# Mutations in a minibinder against a bacterial GRAM domain-containing protein

The starting design was a helical minibinder of 74 residues, modelled against a bacterial GRAM domain-containing protein.

Target sequence: MKIDLAPNEKLLREGAANLQRGLETVGGRLVLTDSRLVFSSHAFNVRTGTTDIPLSAVQSVRPCWTRFLGLFPLMPNSLAVATESGDHRFVLSGRSAWADAIGSAVSRLRA

Starting binder sequence: NEEDEEAARKLTKDDIAVIQRAADVAAEEKAKGPVTEETLYRILDELTKENPGAKISPFTARKFVDIQMTIFEN

Folding the sequences together gives this model.
């Protein structure tokens, strides 16, 4: 695991993902814990190392279409995670399971 | 990034048709079993031969393959 968990932080789910920002798509791993959603890039990229989203910052999670080069919808396989700083769009395998996992973790944190 | 923006500007209708069709063919192949990067490149090649107006660059092909491999989680 390339992401250092805090003491008592529990891993809930991990898997392959692409992070999409504007026209850019970066491959990596998405990790959900009981406190945060973290994306870590596979390839060296000065602009996209690790993206750390505290679950407290998550406003919504919604399905969206994966877009190719930001231009046209390709497949219905992405989730948009909305925060105050903007949306983070992830191309995923099993996006319903990811949405359920993220939603549950956010609900537990806010309960 | 500059390369993604340039690739996006160069896509033609023929390119888009091939890429969309390639996504469909790849999904059909995944239903039969694991799909490799080599298979995805072969799909693009074969579909491009069927649509000679398409000129998909190696950069664009790489982007398609990366997305498909993530969706398939191979």
């Amino acid at each position: 695991m390339k992401i250092d968990l805090a003491p008592n932080e529990k891993l809930l789910r991990e898997g392959a993902a692409n992070l999409q920002r504007g026209l850019e798509t970066v491959g990596g791993r998405l990790v959900l814990t009981d406190s945060r959603l973290v994306f870590s890039s596979h390839a060296f990229n000065v602009r996209t190392g690790t993206t750390d989203i505290p679950l407290s910052a998550v406003q919504s999670v919604r399905p969206c279409w994966t877009r190719f080069l930001g231009l046209f919808p390709l497949m219905p396989n992405s989730l948009a995670v909305a925060t105050e700083s903007g949306d983070h769009r992830f191309v995923l395998s099993g996006r319903s399971a990811w949405a359920d996992a993220i939603g549950s973790a956010v609900s537990r944190l806010r309960a | 990034n500059e390369e993604d923006e340039e690739a996006a500007r160069k896509l033609t209708k023929d390119d888009i048709a091939v890429i969309q069709r390639a996504a469909d063919v790849a999904a059909e192949e995944k239903a039969k079993g694991p799909v490799t990067e080599e298979t995805l490149y072969r799909i693009l090649d074969e579909l491009t031969k069927e649509n000679p107006g398409a000129k998909i660059s190696p950069f664009t092909a790489r982007k398609f393959v990366d997305i498909q491999m993530t969706i398939f989680e191979n």

Binder helices 1, 2 and 4 gathered around a hydrophobic stretch of the target comprising F68, L69, L71, F72 and L74. Helix 1 also reached target L23, while the end of helix 4 lay against target A17, N18 and V91. All structures and changes in binding described here came from computation, not experiment. Each round mutated the working design, the best binder up to that point, and was compared with it.

## Helices 4 and 1

In round 1, I67T scored below the starting design. Binder I67 had packed against target F68, and the variant could not be placed on the target with confidence. Threonine is smaller and more polar, and probably covered the aromatic ring less well.

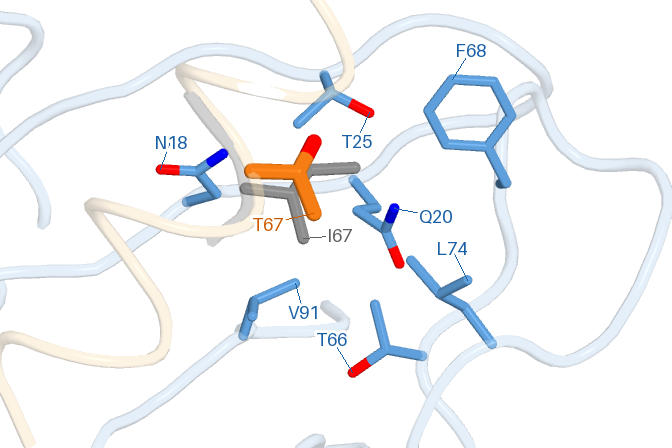
I67T overlaid on the earlier pose near target T66, F68 and L74, with the old side chain gray, the new one orange and target residues blue. Each close-up shows one of several predicted models, with close polar atoms joined by dashes; only those that persist from model to model count as bonds in the text.

Round 2 combined A8R and F64T and was predicted to be deleterious. Binder A8 had rested on target L71, and F64 on target F68 and L74. No reliable pose emerged. Either a long, charged side chain beside leucine or the loss of an aromatic ring could have been responsible.

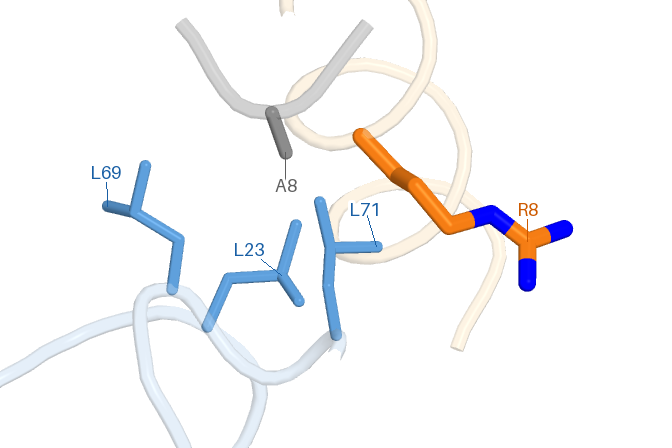
A8R overlaid on the earlier pose, with target L23, L69 and L71.

Round 3 tested D4E, which scored above the starting design and became the working design. The aspartate had packed on target L69, whereas the longer glutamate lay against target E24. This brought two negative charges together, so the contacts did not readily explain the gain.

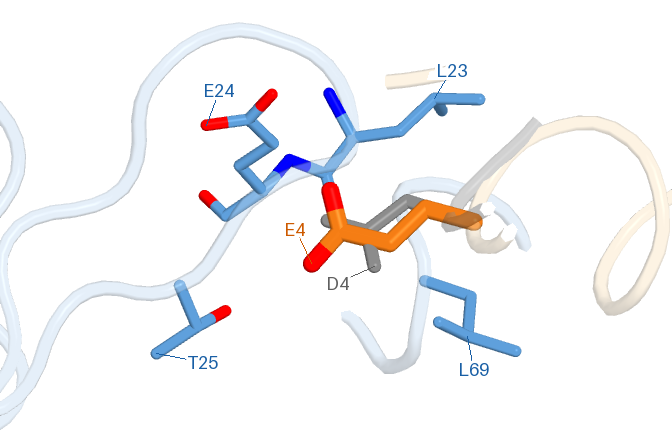
D4E beside target L23, E24, T25 and L69.

With E4F and I67A in round 4, predicted binding was much weaker and the pose was uncertain. Phenylalanine put a bulky ring where the binder had met target E24, and alanine removed most of the side chain that had touched target F68. Their effects could not be separated.

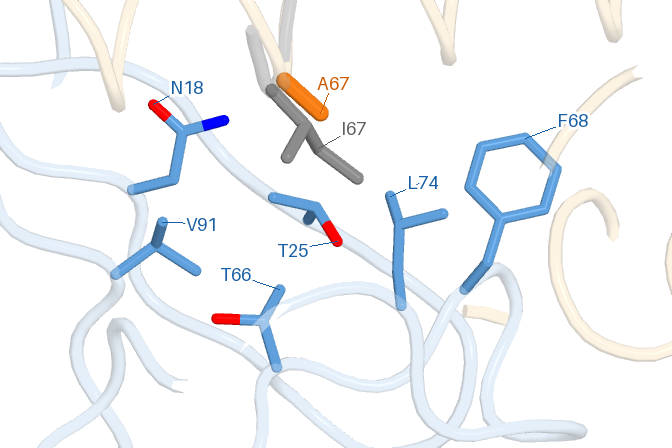
I67A overlaid on the earlier pose, with target T66, F68 and L74.

## Helix 2 and target F72

Round 5 introduced N1Y, I16L and D66E and scored far below the working design, without a dependable pose. Binder N1 and D66 had only grazed target E24 and N18, respectively, while I16 had packed on target F72. Leucine's different branching may have altered that fit, but any of the three could have contributed.

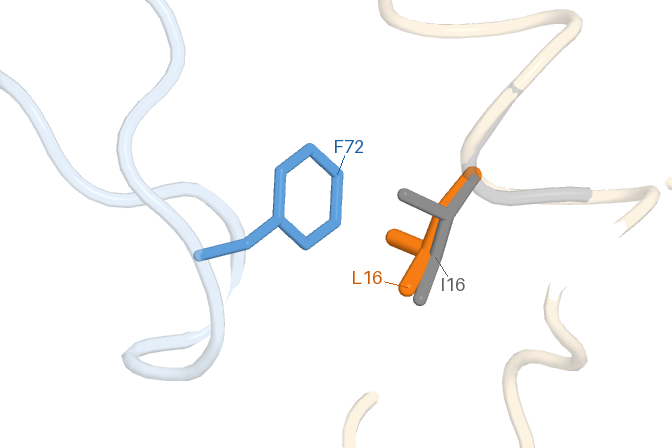
I16L overlaid on the earlier pose beside target F72.

I16V, alone in round 6, was predicted to be deleterious. Valine still contacted target F72, but with one carbon fewer it presumably buried less of the ring.

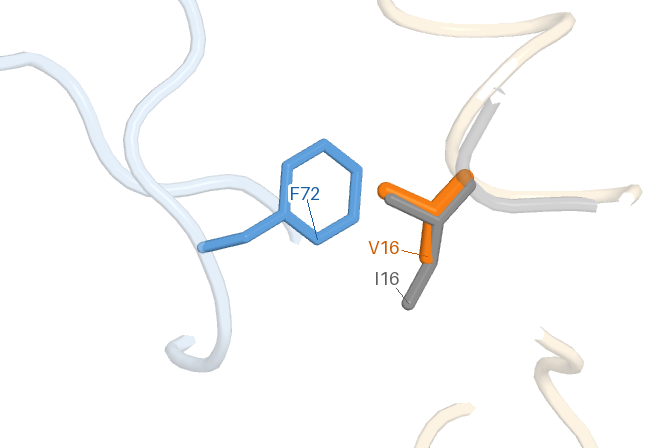
I16V beside target F72.

In round 7, Q20R was predicted to be beneficial and was carried forward. Arginine preserved the glutamine's packing on target F72 and added a hydrogen bond to the backbone of target P73. Its long stem and terminal donor groups plausibly suited a ring with a backbone carbonyl nearby. Elsewhere, binder E4 gained a hydrogen bond to the backbone of target T25.

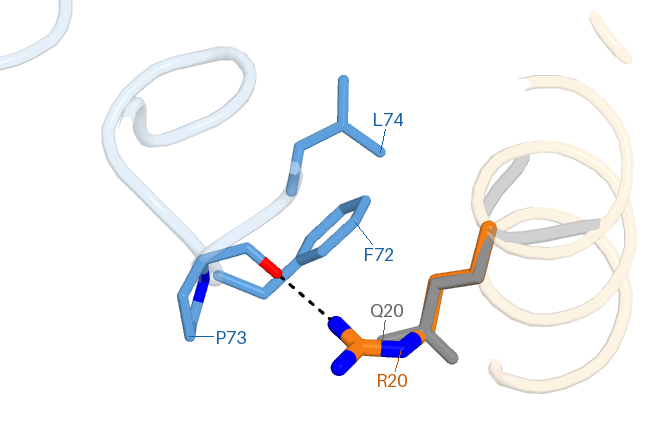
Q20R with target F72, P73 and L74.

## Helices 1 and 4 around target E24 and F68

Round 8 paired E4Q with F64H, and predicted binding was far weaker. Glutamine removed the charge facing target E24, while histidine placed a smaller, more polar ring where binder F64 had met target F68 and L74. The variant had no trustworthy pose, and any relief of repulsion was evidently insufficient.

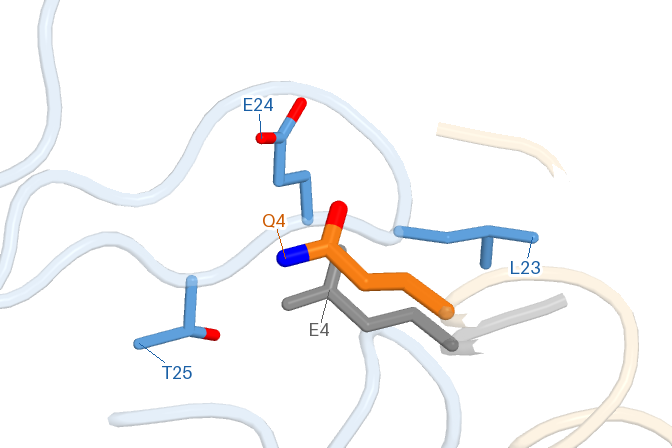
E4Q overlaid on the earlier pose, with target L23, E24 and T25.

E4R, T60G and F64V, in round 9, scored well below the working design and left the binding mode unresolved. Arginine could in principle have paired with target E24. However, binder T60 and F64 had both packed on target F68 and both were made smaller, with glycine also liable to loosen the helix. No single cause could be assigned.

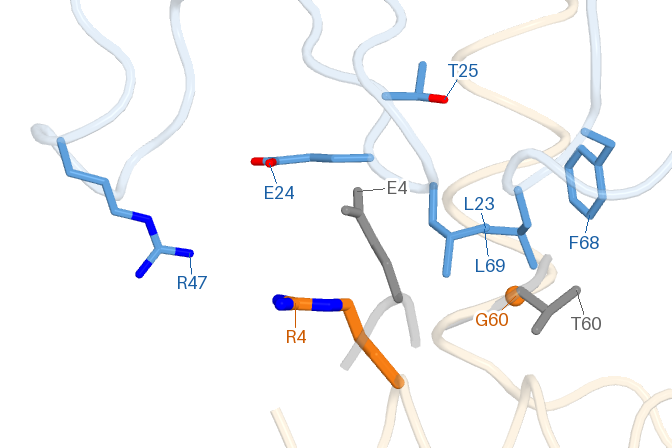
E4R and T60G overlaid on the earlier pose, with target E24, T25, F68 and L69.

The round 10 mutations, K63I and I67Y, were predicted to be strongly deleterious. Binder K63 had packed on target F68 and L69 and hydrogen-bonded to the backbone of target T25, a bond that an isoleucine side chain cannot make. Tyrosine may also have been too large for the place I67 occupied beside target F68. The modelled placement was unreliable.

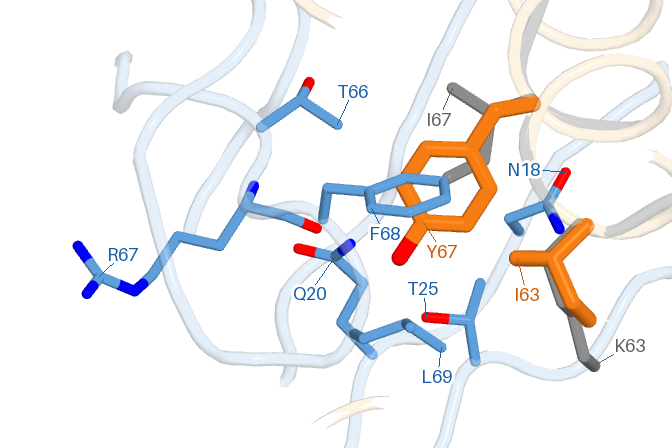
K63I and I67Y overlaid on the earlier pose, with target T25, T66, F68 and L69.

Round 11 brought N1S and Q68M, which scored above the working design and were both retained. The original binder residues had made only marginal contacts. S1 now hydrogen-bonded through its backbone to target E24, and M68 packed on target M75, a reasonable partner for a flexible, nonpolar side chain. Binder E4 also gained contact with target L69. Either mutation might have supplied the benefit.

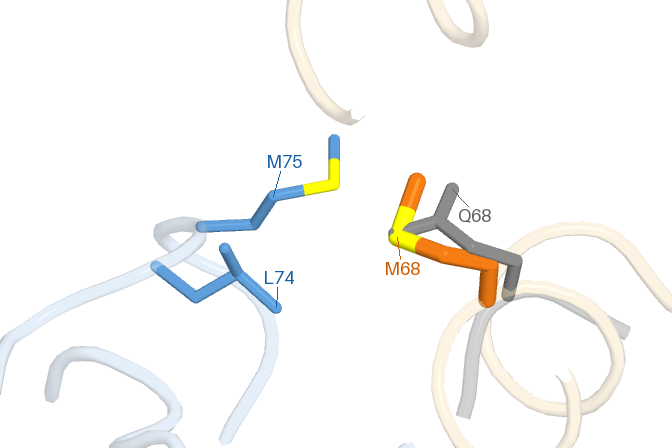
Q68M with target L74 and M75.

For A7G and K63Q in round 12, predicted binding was much weaker. Glycine gave up the alanine's faint contact with target L69. Glutamine packed on target F68, as lysine had, and also on L69. Binder E4 lost target L69, while binder F59 gained it and T70 reached target A16. These exchanges did not explain so large a drop; a less stable helix 1 or the missing lysine charge might have mattered.

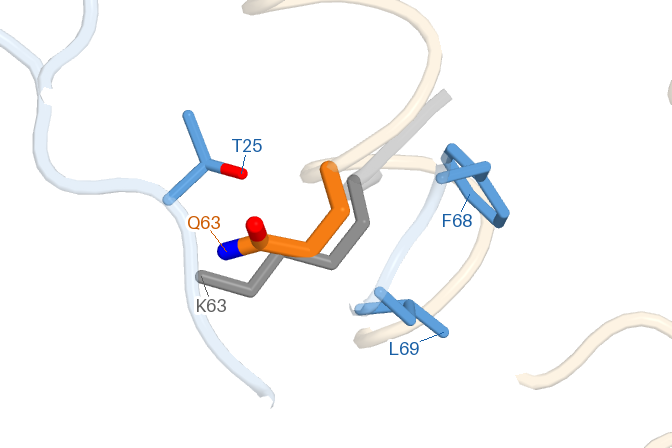
K63Q with target T25, F68 and L69.

## The two ends of the binder

In round 13, I71P scored far below the working design. Binder I71 had packed on target M75, N77 and V91 and formed a backbone hydrogen bond with target S93. Proline contacted target A16 instead, and binder L11, A23 and T70 lost contacts with target L69, M75 and A17, respectively. Its rigid ring and lack of an amide hydrogen probably distorted the end of helix 4.

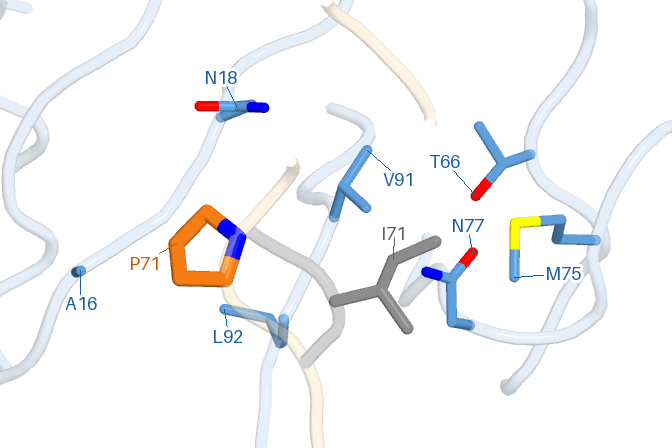
I71P with target A16, M75, N77 and V91.

Round 14 tested the reversion E4D, which was predicted to be neutral and was not kept. Glutamate had packed on target L23, E24 and L69, which the shorter aspartate only brushed. The advantage seen in round 3 thus appeared to depend on the surrounding sequence.

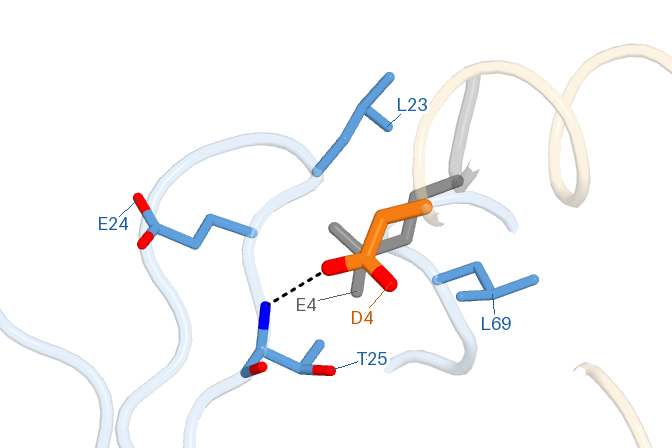
E4D with target L23, E24, T25 and L69.

E5A and L47A together gave weaker predicted binding in round 15. Alanine at binder position 5 largely lost the glutamate's packing on target L23. Position 47, in helix 3, had no stable target contact before or after, but could have affected the binder's fold. Binder I67 shifted from target F68 to T66, and binder A8 and A23 lost target L71 and M75, respectively.

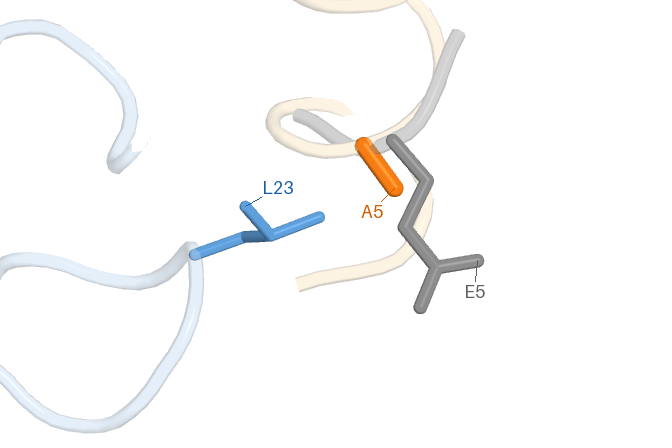
E5A beside target L23.

Round 16 combined E2K, L40A and E73G, which were predicted to be beneficial and were adopted. Binder positions 2 and 40 had no persistent target contact in either form. Glycine gave up E73's packing on target A16 and its backbone hydrogen bond to target S93. Binder F72 replaced M68 and I71 against target M75, and I67 gained target T66. The binder's tail may have settled differently, but the contacts did not identify the cause.

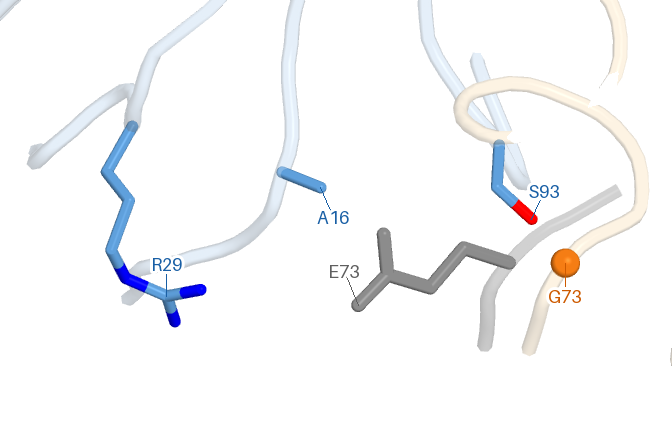
E73G with target A16, R29 and S93.

## The interface as a whole

The round 16 design was the best overall. It scored far above the starting design and had a confidently predicted interface, carrying N1S, E2K, D4E, Q20R, L40A, Q68M and E73G.

Final binder sequence: SKEEEEAARKLTKDDIAVIRRAADVAAEEKAKGPVTEETAYRILDELTKENPGAKISPFTARKFVDIMMTIFGN

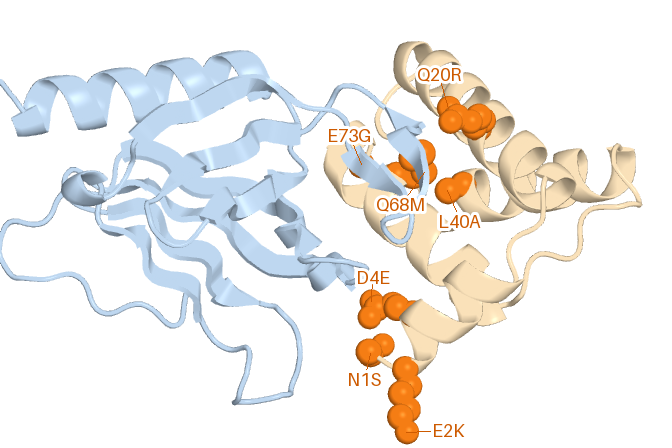
The final complex, with the target pale blue, the binder pale orange and side chains differing from the start shown as orange spheres.

The predictions favored a largely hydrophobic cradle for target F68 and F72. Binder L11, I19, T60, K63, F64 and I67 surrounded the first ring, and I16, I19 and R20 the second. Single mutations supported isoleucine at binder positions 16 and 67, and at 71, which packed on target N77 and V91. They also favored arginine at 20, long enough to reach the target backbone at P73. Every variant that replaced F64 or K63 scored lower, though always alongside other mutations, which tentatively supported a large nonpolar ring at 64 and lysine at 63.

At the rim, binder position 4 accepted an acidic residue despite nearby target E24, and T70 hydrogen-bonded to target N18. The predictions argued against smaller or more polar replacements for the packing isoleucines, against proline at binder position 71 and, less certainly, against glycine within the contacting helices.